# A minibinder against a PaaI family thioesterase

The target is a PaaI family thioesterase from Pseudomonadota.

Target sequence: MDRPVPPEGWKAMEFPGLIGRLGPLLSQRNGDGWRYGLVVEPMHTNVLGIVHGGTLMTLLDQTATLEAVWRTRERSIVTISMTTRFLGAGRLGDLLVGEGRLTKVTRSLIFLEAAISAGGEPVADASVIMKRTGTGGKE

Starting minibinder sequence: SRIEEAARRLAAQANGRPDDLAHSILFMSPEILEEEYGLTGEDRDERQDLADLSLELARRVEALRAQ

Structure prediction before any mutation:
């Protein structure tokens, strides 16, 4: 068994590619929305046990993507901008918790804020812009 | 249709959590979608329609059980 059992109250999600390799990504109902989780393993960290900035950016991007899809039902989106702040250290064994918030939707763009915490303390956040690659019409 | 039949099967299995069902459908792997429900997942409207219809049907089933 390559992965630990999800923490109580969390469900593992199955994704291919990068997210599947870093994962499993976890999800949990949070009010009328969702929050996402990643348990920090050695592959996510440097030798000091501090979570790599790239891991945090990947989790921020995925968190924002899933929130965008949940709120808009649009699955054909790509990230075109992500501005990240690194606010604190994540450490080996932490449960990183990601939450996204949709801030604006236009015809072709989706704007979100995403944040990661560990134990309730801020770890990173980002302002994210996504572009819809499908406009909803029949081609 | 395939979407309506898949939605009925999924809604019948929802066990009182319609939003959880919709979330899982939106992010279901293409392999499971094809193997279990006969949907390719290539048409972006199919998955969106399945999630929305499954949510609606699961909510109706939950409401009927509460009567």
């Amino acid at each position: 068994m390559d992965r630990p059992v999800p923490p109580e109250g969390w469900k593992a999600m199955e994704f291919p590619g990068l997210i599947g390799r870093l994962g499993p990504l976890l999800s949990q109902r949070n009010g009328d929305g969702w929050r996402y989780g990643l348990v920090v393993e050695p592959m996510h960290t440097n030798v000091l046990g501090i979570v790599h900035g790239g891991t945090l950016m990947t989790l921020l991007d995925q968190t924002a993507t899933l929130e965008a899809v949940w709120r808009t039902r649009e699955r054909s989106i790509v990230t075109i901008s992500m501005t990240t702040r690194f606010l604190g250290a994540g450490r080996l064994g932490d449960l990183l918790v990601g939450e996204g918030r949709l801030t604006k939707v236009t015809r072709s763009l989706i704007f979100l804020e995403a944040a990661i915490s560990a134990g309730g303390e801020p770890v990173a956040d980002a302002s994210v812009i996504m572009k819809r690659t499908g406009t909803g019409g029949k081609e | 249709s395939r979407i309506e039949e898949a939605a009925r099967r999924l809604a019948a299995q929802a066990n009182g959590r319609p939003d959880d069902l919709a979330h899982s459908i939106l992010f279901m792997s293409p392999e499971i979608l094809e193997e279990e429900y006969g949907l390719t997942g290539e048409d972006r409207d199919e998955r969106q329609d399945l999630a929305d219809l499954s949510l609606e049907l699961a909510r109706r089933v939950e409401a009927l059980r509460a009567q």

Every structure and every effect on binding described here comes from computation, not from experiment.

## 1. L26→H, F27→W and R44→W

The candidate carrying L26→H, F27→W and R44→W is predicted to bind the target less well than the starting design. The swaps put an imidazole and an indole on binder helix 2 and replace a positive charge on helix 4 with another indole. Neither sequence can be placed reliably on the target, so no contact explains the difference. The starting design remains the parent sequence.

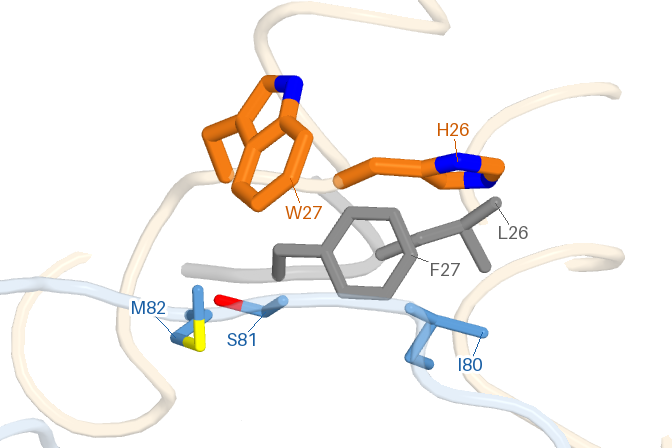
Binder swaps F27→W and L26→H near target I80, S81 and M82, with the old binder laid onto the new pose, old side chains gray, new ones orange and target residues blue. Dashes in these pictures mark polar contacts in a single prediction; some don't hold up in repeat predictions, and the text doesn't count them.

## 2. M28→G, I32→E and Q48→F

With M28→G, I32→E and Q48→F set against the parent sequence, the predicted binding advantage goes to the variant. A defined binding mode now emerges. Binder E32, on helix 3, forms a salt bridge with target K11, while binder F48, on helix 4, lies against target V69, R73 and R75. A phenyl ring suits both valine and the long side chains of arginine.

Binder G28 makes no lasting contact, though glycine may let its loop turn more easily. No swap can be credited alone, and all three are carried forward.

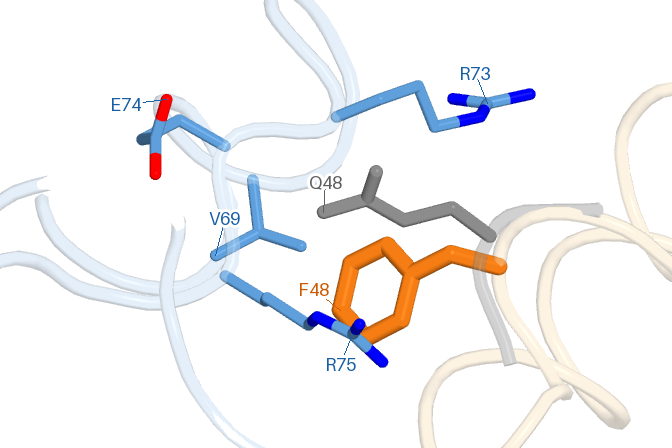
Binder swap Q48→F beside target V69, R73, E74 and R75.

## 3. R8→E, P18→K, G28→M and F48→H

Together, R8→E, P18→K, G28→M and F48→H seem to hurt modelled binding. Of the binder residues replaced, only F48 has steady partners, target V69, R73 and R75, and the candidate no longer docks convincingly. The smaller, more polar histidine may cover that patch poorly, but losing the loop glycine could matter too. The swaps are dropped.

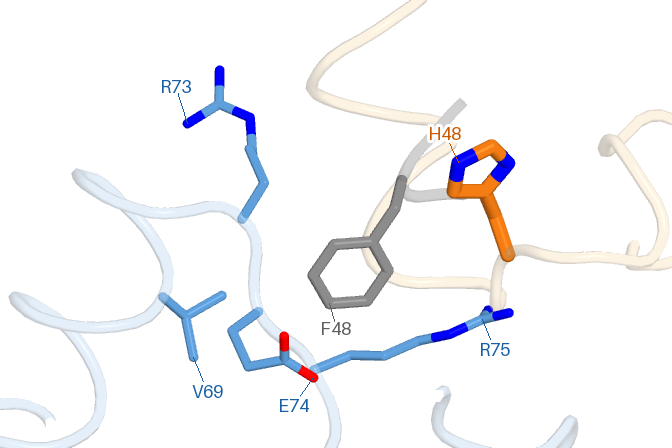
Binder swap F48→H, with the variant laid onto the earlier pose, beside target V69, R73, E74 and R75.

## 4. D20→E

The D20→E variant is expected to bind more strongly. Either acid at this helix 2 position forms a salt bridge with target R29 and rests against target W34. Glutamate's extra methylene may let it reach these same partners with better geometry. Elsewhere, binder S29 draws back from target E14. E20 joins the parent sequence.

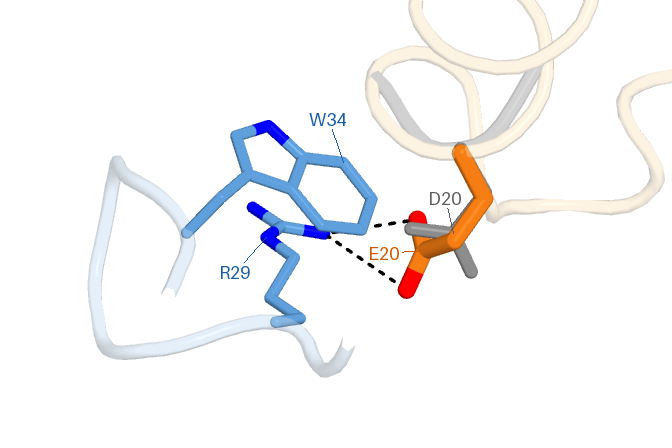
Binder swap D20→E with target R29 and W34.

## 5. I3→V, E20→D and S24→A

For I3→V, E20→D and S24→A, the direction of predicted binding is downward. Binder D20 keeps target R29 and W34 as partners, and binder S29 returns to target E14, reversing the previous step. Alanine at binder position 24 lacks the hydroxyl that hydrogen-bonds to target K11, a plausible further cost. Position 3, on binder helix 1, has no steady contact in either form. None of the swaps is kept.

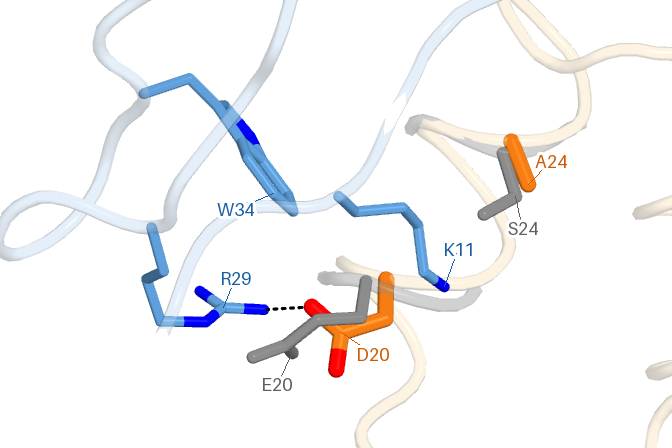
Binder swaps E20→D and S24→A with target K11, R29 and W34.

## 6. A22→L, D49→Q and D52→E

The candidate with A22→L, D49→Q and D52→E is predicted to bind the target far less well. Binder L22 touches target W70, as alanine does, and binder position 49 stays without a steady partner. On helix 4, binder E52 preserves the salt bridge to target R73 but loses aspartate's close fit against it, and binder L26 also loses its contact with that arginine. Bulkier side chains may disturb the fit even while the charges still pair. The parent sequence stands.

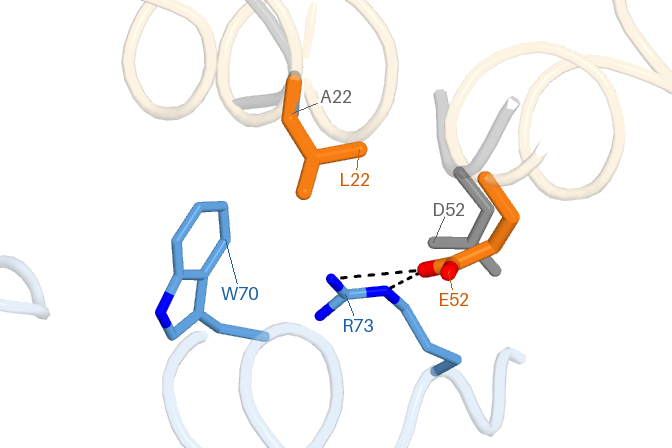
Binder swaps A22→L and D52→E with target W70 and R73.

## 7. E20→D, L26→F and F48→D

Between the E20→D, L26→F and F48→D variant and the parent sequence, computed binding favors the parent by a wide margin. In the parent, binder L26 lies against target W70 and R73, next to the patch under binder F48. The candidate has no dependable placement. Aspartate might seem suited to the target's arginines, but it cannot supply a ring's nonpolar surface. The enlarged residue 26 and shortened residue 20 may share the blame, and all three swaps are discarded.

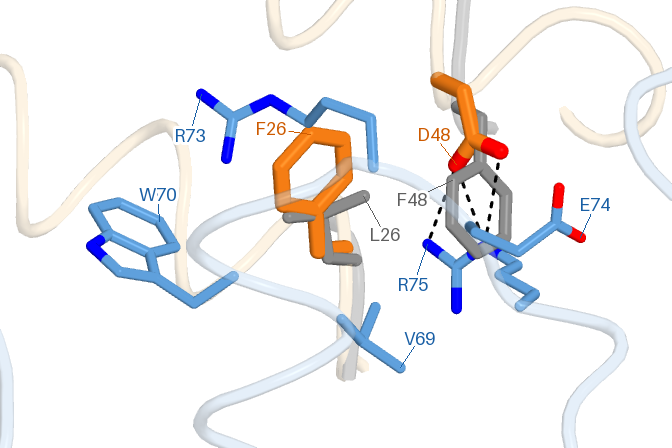
Binder swaps L26→F and F48→D with target V69, W70, R73 and R75.

## 8. F27→W

On its own, F27→W seems to hurt predicted binding severely. Binder F27, at the end of helix 2, sits against the hydrophobic target residues M13, L66 and V69. With tryptophan, the complex becomes uncertain. An indole is chemically suited to such neighbors, so the difficulty may lie in how this particular binder sequence presents the larger ring. The parent sequence is unchanged.

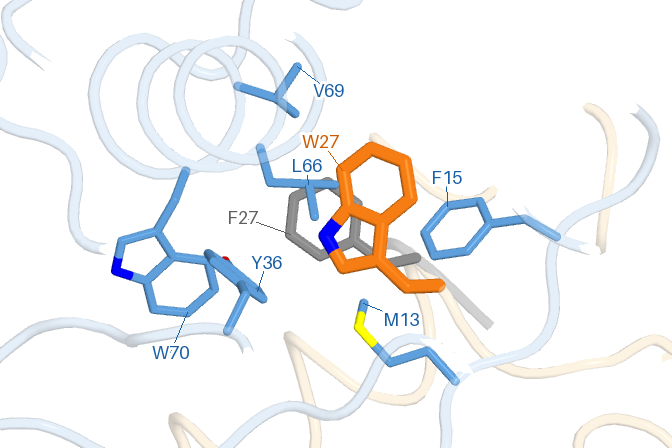
Binder swap F27→W among target M13, F15, Y36, L66, V69 and W70.

## 9. S29→T

The S29→T variant is expected to bind less strongly. Serine in this binder loop only grazes target E14, whereas threonine settles against it, and binder E31 is no longer close to that like charge. Both changes look favorable, so the contacts do not explain the result. The candidate is set aside.

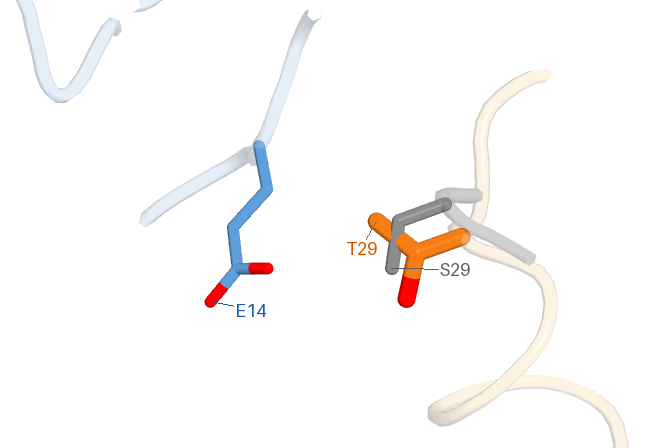
Binder swap S29→T beside target E14.

## 10. P18→K, L21→I, F27→W and S29→T

With P18→K, L21→I, F27→W and S29→T, predicted binding moves sharply upward. Binder W27 keeps phenylalanine's contacts with target M13, L66 and V69, reaches target F15, and forms a main-chain hydrogen bond with the backbone of target E14. Binder T29 lies against target A12.

The wider interface shifts too. Binder E20 fits closer to target R29, binder P30 meets target E14, and binder R44 hydrogen-bonds to the backbone of target R75. Binder H23 and L26 ease away from target M13 and R73, respectively, and binder E31 leaves the like charge of target E14.

F27→W and S29→T are each unfavorable alone, so context matters. They may accommodate each other, or K18 and I21, which make no steady target contact, may adjust binder helix 2. All four swaps are carried forward.

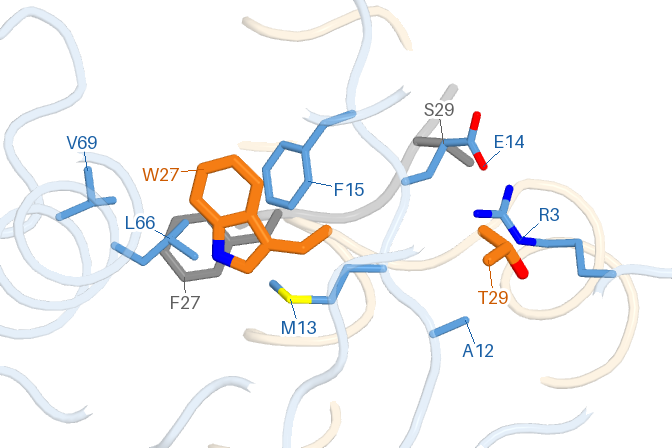
Binder swaps F27→W and S29→T with target A12, M13, E14, F15, L66 and V69.

## 11. E20→S, A22→L and R44→F

The candidate carrying E20→S, A22→L and R44→F is predicted to bind the target much less well. It finds no settled orientation, so the reasons must be inferred from the parent. Serine cannot reproduce binder E20's salt bridge with target R29, phenylalanine's ring cannot replace the hydrogen bond to the backbone of target R75, and leucine adds bulk beside target W70. Nothing is retained.

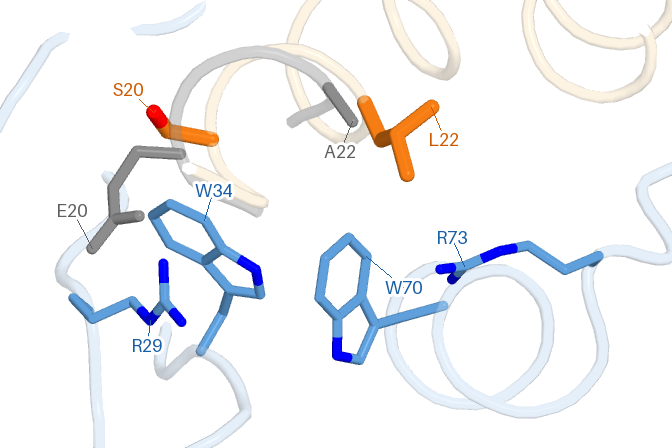
Binder swaps E20→S and A22→L with target R29, W34, W70 and R73.

## 12. D19→V, E31→F and R44→Y

Comparing D19→V, E31→F and R44→Y with the parent sequence gives the parent a large advantage in modelled binding. Binder D19, on helix 2, pairs with target R29 and touches target W70, while binder R44 engages target R75 and binder E31 has no steady partner. With all three charges removed, the docking is unreliable, plausibly because polar links at separate parts of the site are lost together. The swaps are dropped.

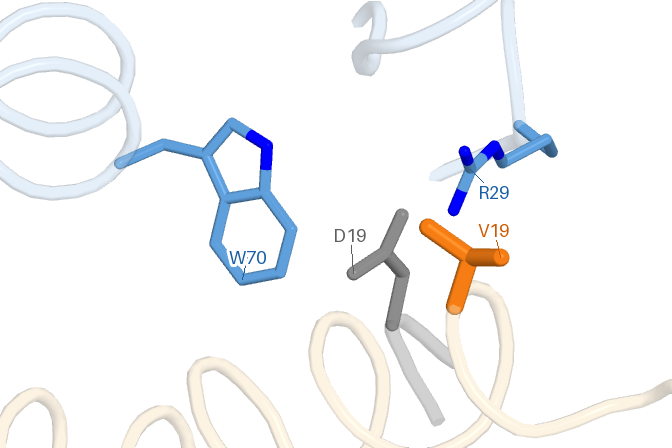
Binder swap D19→V, with the variant laid onto the earlier pose, beside target R29 and W70.

## 13. E20→W, H23→L and E31→Q

The combination of E20→W, H23→L and E31→Q appears to damage computed binding badly. In the parent, binder H23 contacts target W34 and W70 and hydrogen-bonds to target Y36, a role suited to a polar ring. Leucine offers only nonpolar surface, and tryptophan at binder position 20 removes a charge facing target R29. Either loss could explain why no clear complex emerges. The parent sequence stays.

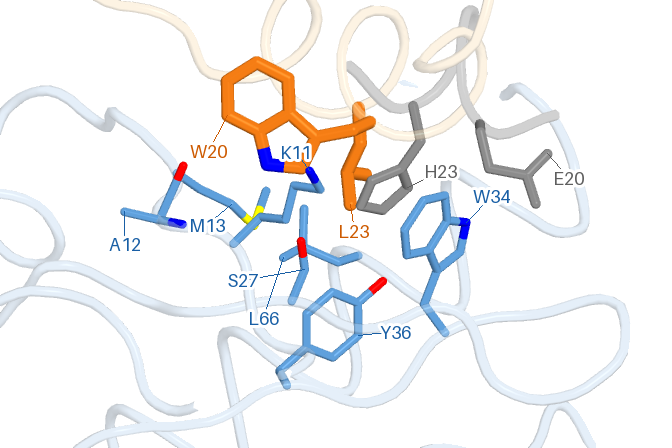
Binder swaps H23→L and E20→W with target K11, M13, W34, Y36 and L66.

## 14. T29→I, R44→V and F48→H

The T29→I, R44→V and F48→H variant is expected to bind far less strongly. Its position on the target is unresolved. Binder R44 and F48 both lie against target R75 in the parent, so a short valine and a more polar ring may loosen helix 4's hold there. Isoleucine also removes the hydroxyl of the binder loop residue beside target A12. None of these swaps goes forward.

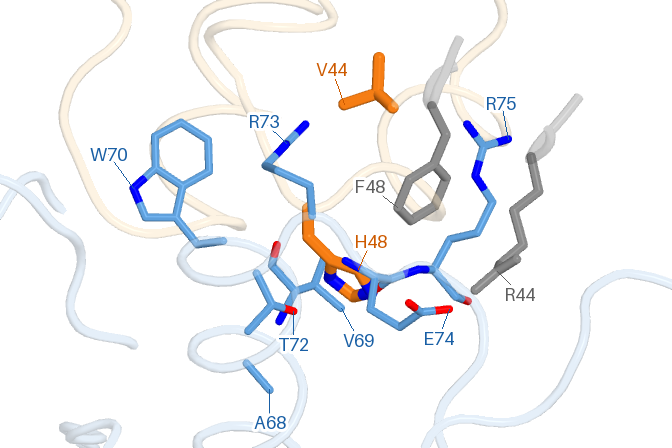
Binder swaps F48→H and R44→V, with the variant laid onto the earlier pose, near target V69, W70, R73 and R75.

## 15. A22→I, T29→E and E32→R

For A22→I, T29→E and E32→R, predicted binding heads steeply downward. No trustworthy arrangement is found, but electrostatics suggests a cause. Binder R32 would face target K11 with a like charge in place of a salt bridge, and binder E29 would bring an acid near target E14. Isoleucine also enlarges the small binder residue against target W70. The candidate is discarded.

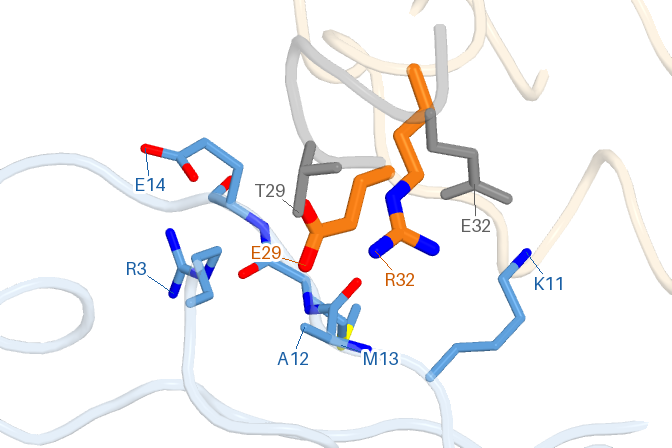
Binder swaps T29→E and E32→R, with the variant laid onto the earlier pose, near target R3, K11, A12, M13 and E14.

## 16. I3→V

The I3→V variant is predicted to bind the target less well. Neither residue at this helix 1 position has a steady target contact, yet binder R44 and D45 lose their hydrogen bonds to target R75, and D45 loses its salt bridge as well. Trimming a methyl group may alter the binder's own packing enough to shift helix 4. I3 is kept.

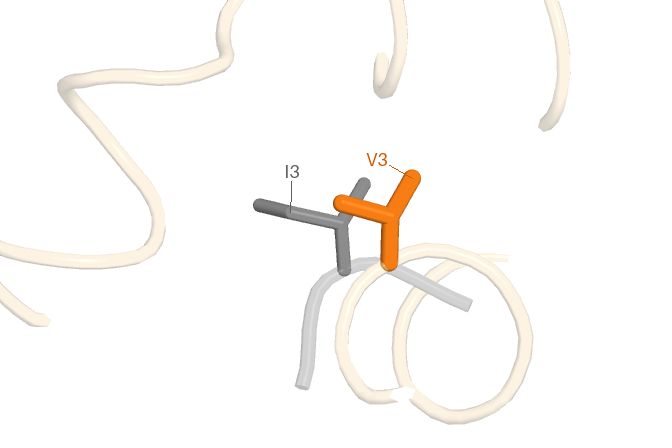
Binder swap I3→V, with no target residue close enough to be drawn.

## 17. E20→M, L26→V, D45→E and F48→M

When E20→M, L26→V, D45→E and F48→M are weighed against the parent sequence, expected binding strongly favors the parent. The candidate lacks a well-defined binding mode. The methionines remove the acid facing target R29 and the ring against target V69 and R75. Binder E45 keeps its charge but changes its reach toward target R75, and binder V26 shortens a residue that only brushes target R73. These effects cannot be separated, and no swap is adopted.

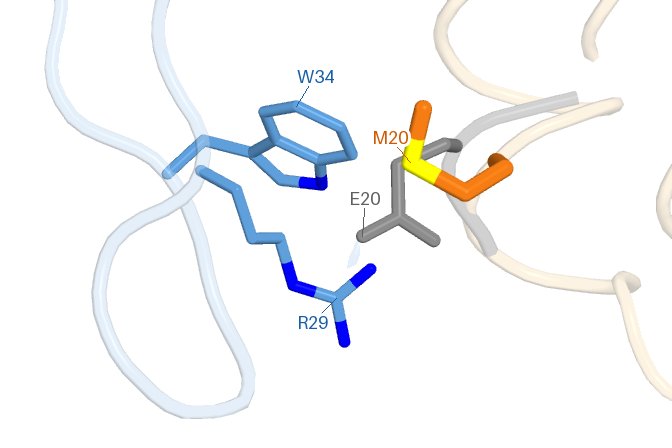
Binder swap E20→M with target R29 and W34.

## 18. P30→R, E42→Y and S54→L

Taken together, P30→R, E42→Y and S54→L seem to help predicted binding. At the start of binder helix 3, proline's contact with target E14 gives way to a hydrogen bond from the backbone of R30. Proline lacks an amide hydrogen, so any benefit here may owe more to its removal than to arginine's charge.

Binder H23 also settles against target Y36, and binder T29 against target E14. Binder Y42, in a loop, and L54, on helix 4, have no steady target partners, though they could act indirectly. All three swaps are kept.

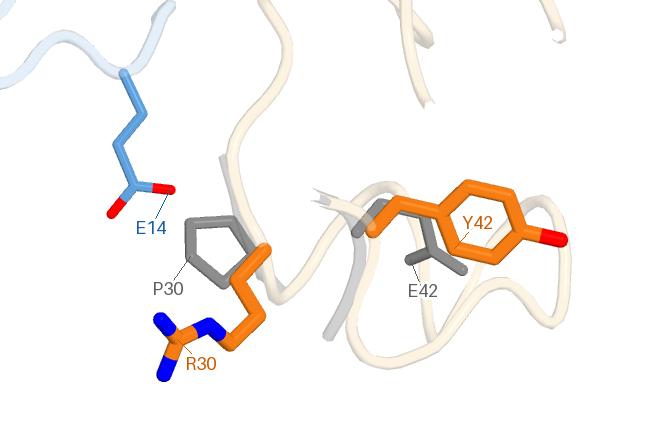
Binder swaps P30→R and E42→Y, with target E14.

## The resulting design

Candidate 18 is the best overall and is predicted to bind far better than the starting design. It carries P18→K, D20→E, L21→I, F27→W, M28→G, S29→T, P30→R, I32→E, E42→Y, Q48→F and S54→L.

Final sequence: SRIEEAARRLAAQANGRKDEIAHSILWGTREELEEEYGLTGYDRDERFDLADLLLELARRVEALRAQ

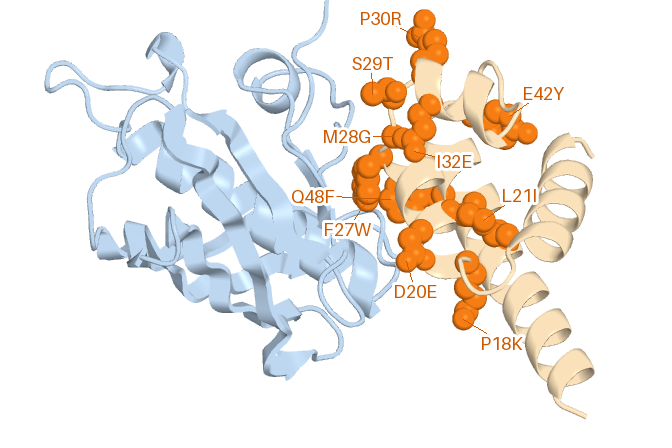
The whole final complex, with the target pale blue, the binder pale orange and side chains that differ from the start as orange spheres.

## What this target wants from a binder

The predictions favor an aromatic and hydrophobic center bordered by acids. Binder helix 2 supplies the center. W27 covers target M13, F15, L66 and V69, although tryptophan is favored only alongside the swaps at binder positions 18, 21 and 29. Binder H23 offers a hydrogen-bonding ring to the cluster of target W34, Y36 and W70, while the binder's small A22 and aliphatic L26 rest against that same W70. On helix 4, binder F48 lays a nonpolar ring against target V69 and R75.

Around this center, binder D19 and E20 pair with target R29, with glutamate preferred to aspartate at position 20. Binder E32 and the hydroxyl of S24 hold target K11. Binder D45, D49 and D52 gather around target R75, with D52 also reaching target R73. Backbone hydrogen bonds link binder positions 27 and 30 to target E14, and binder R44 bonds to the main chain of target R75.

The predictions disfavor candidates that remove or reverse the binder's acids at 19, 20 or 32, enlarge A22, or replace H23, R44 or F48, although this evidence comes from combined swaps. They also favor keeping binder I3, away from the interface, and judging each swap in the sequence that will carry it.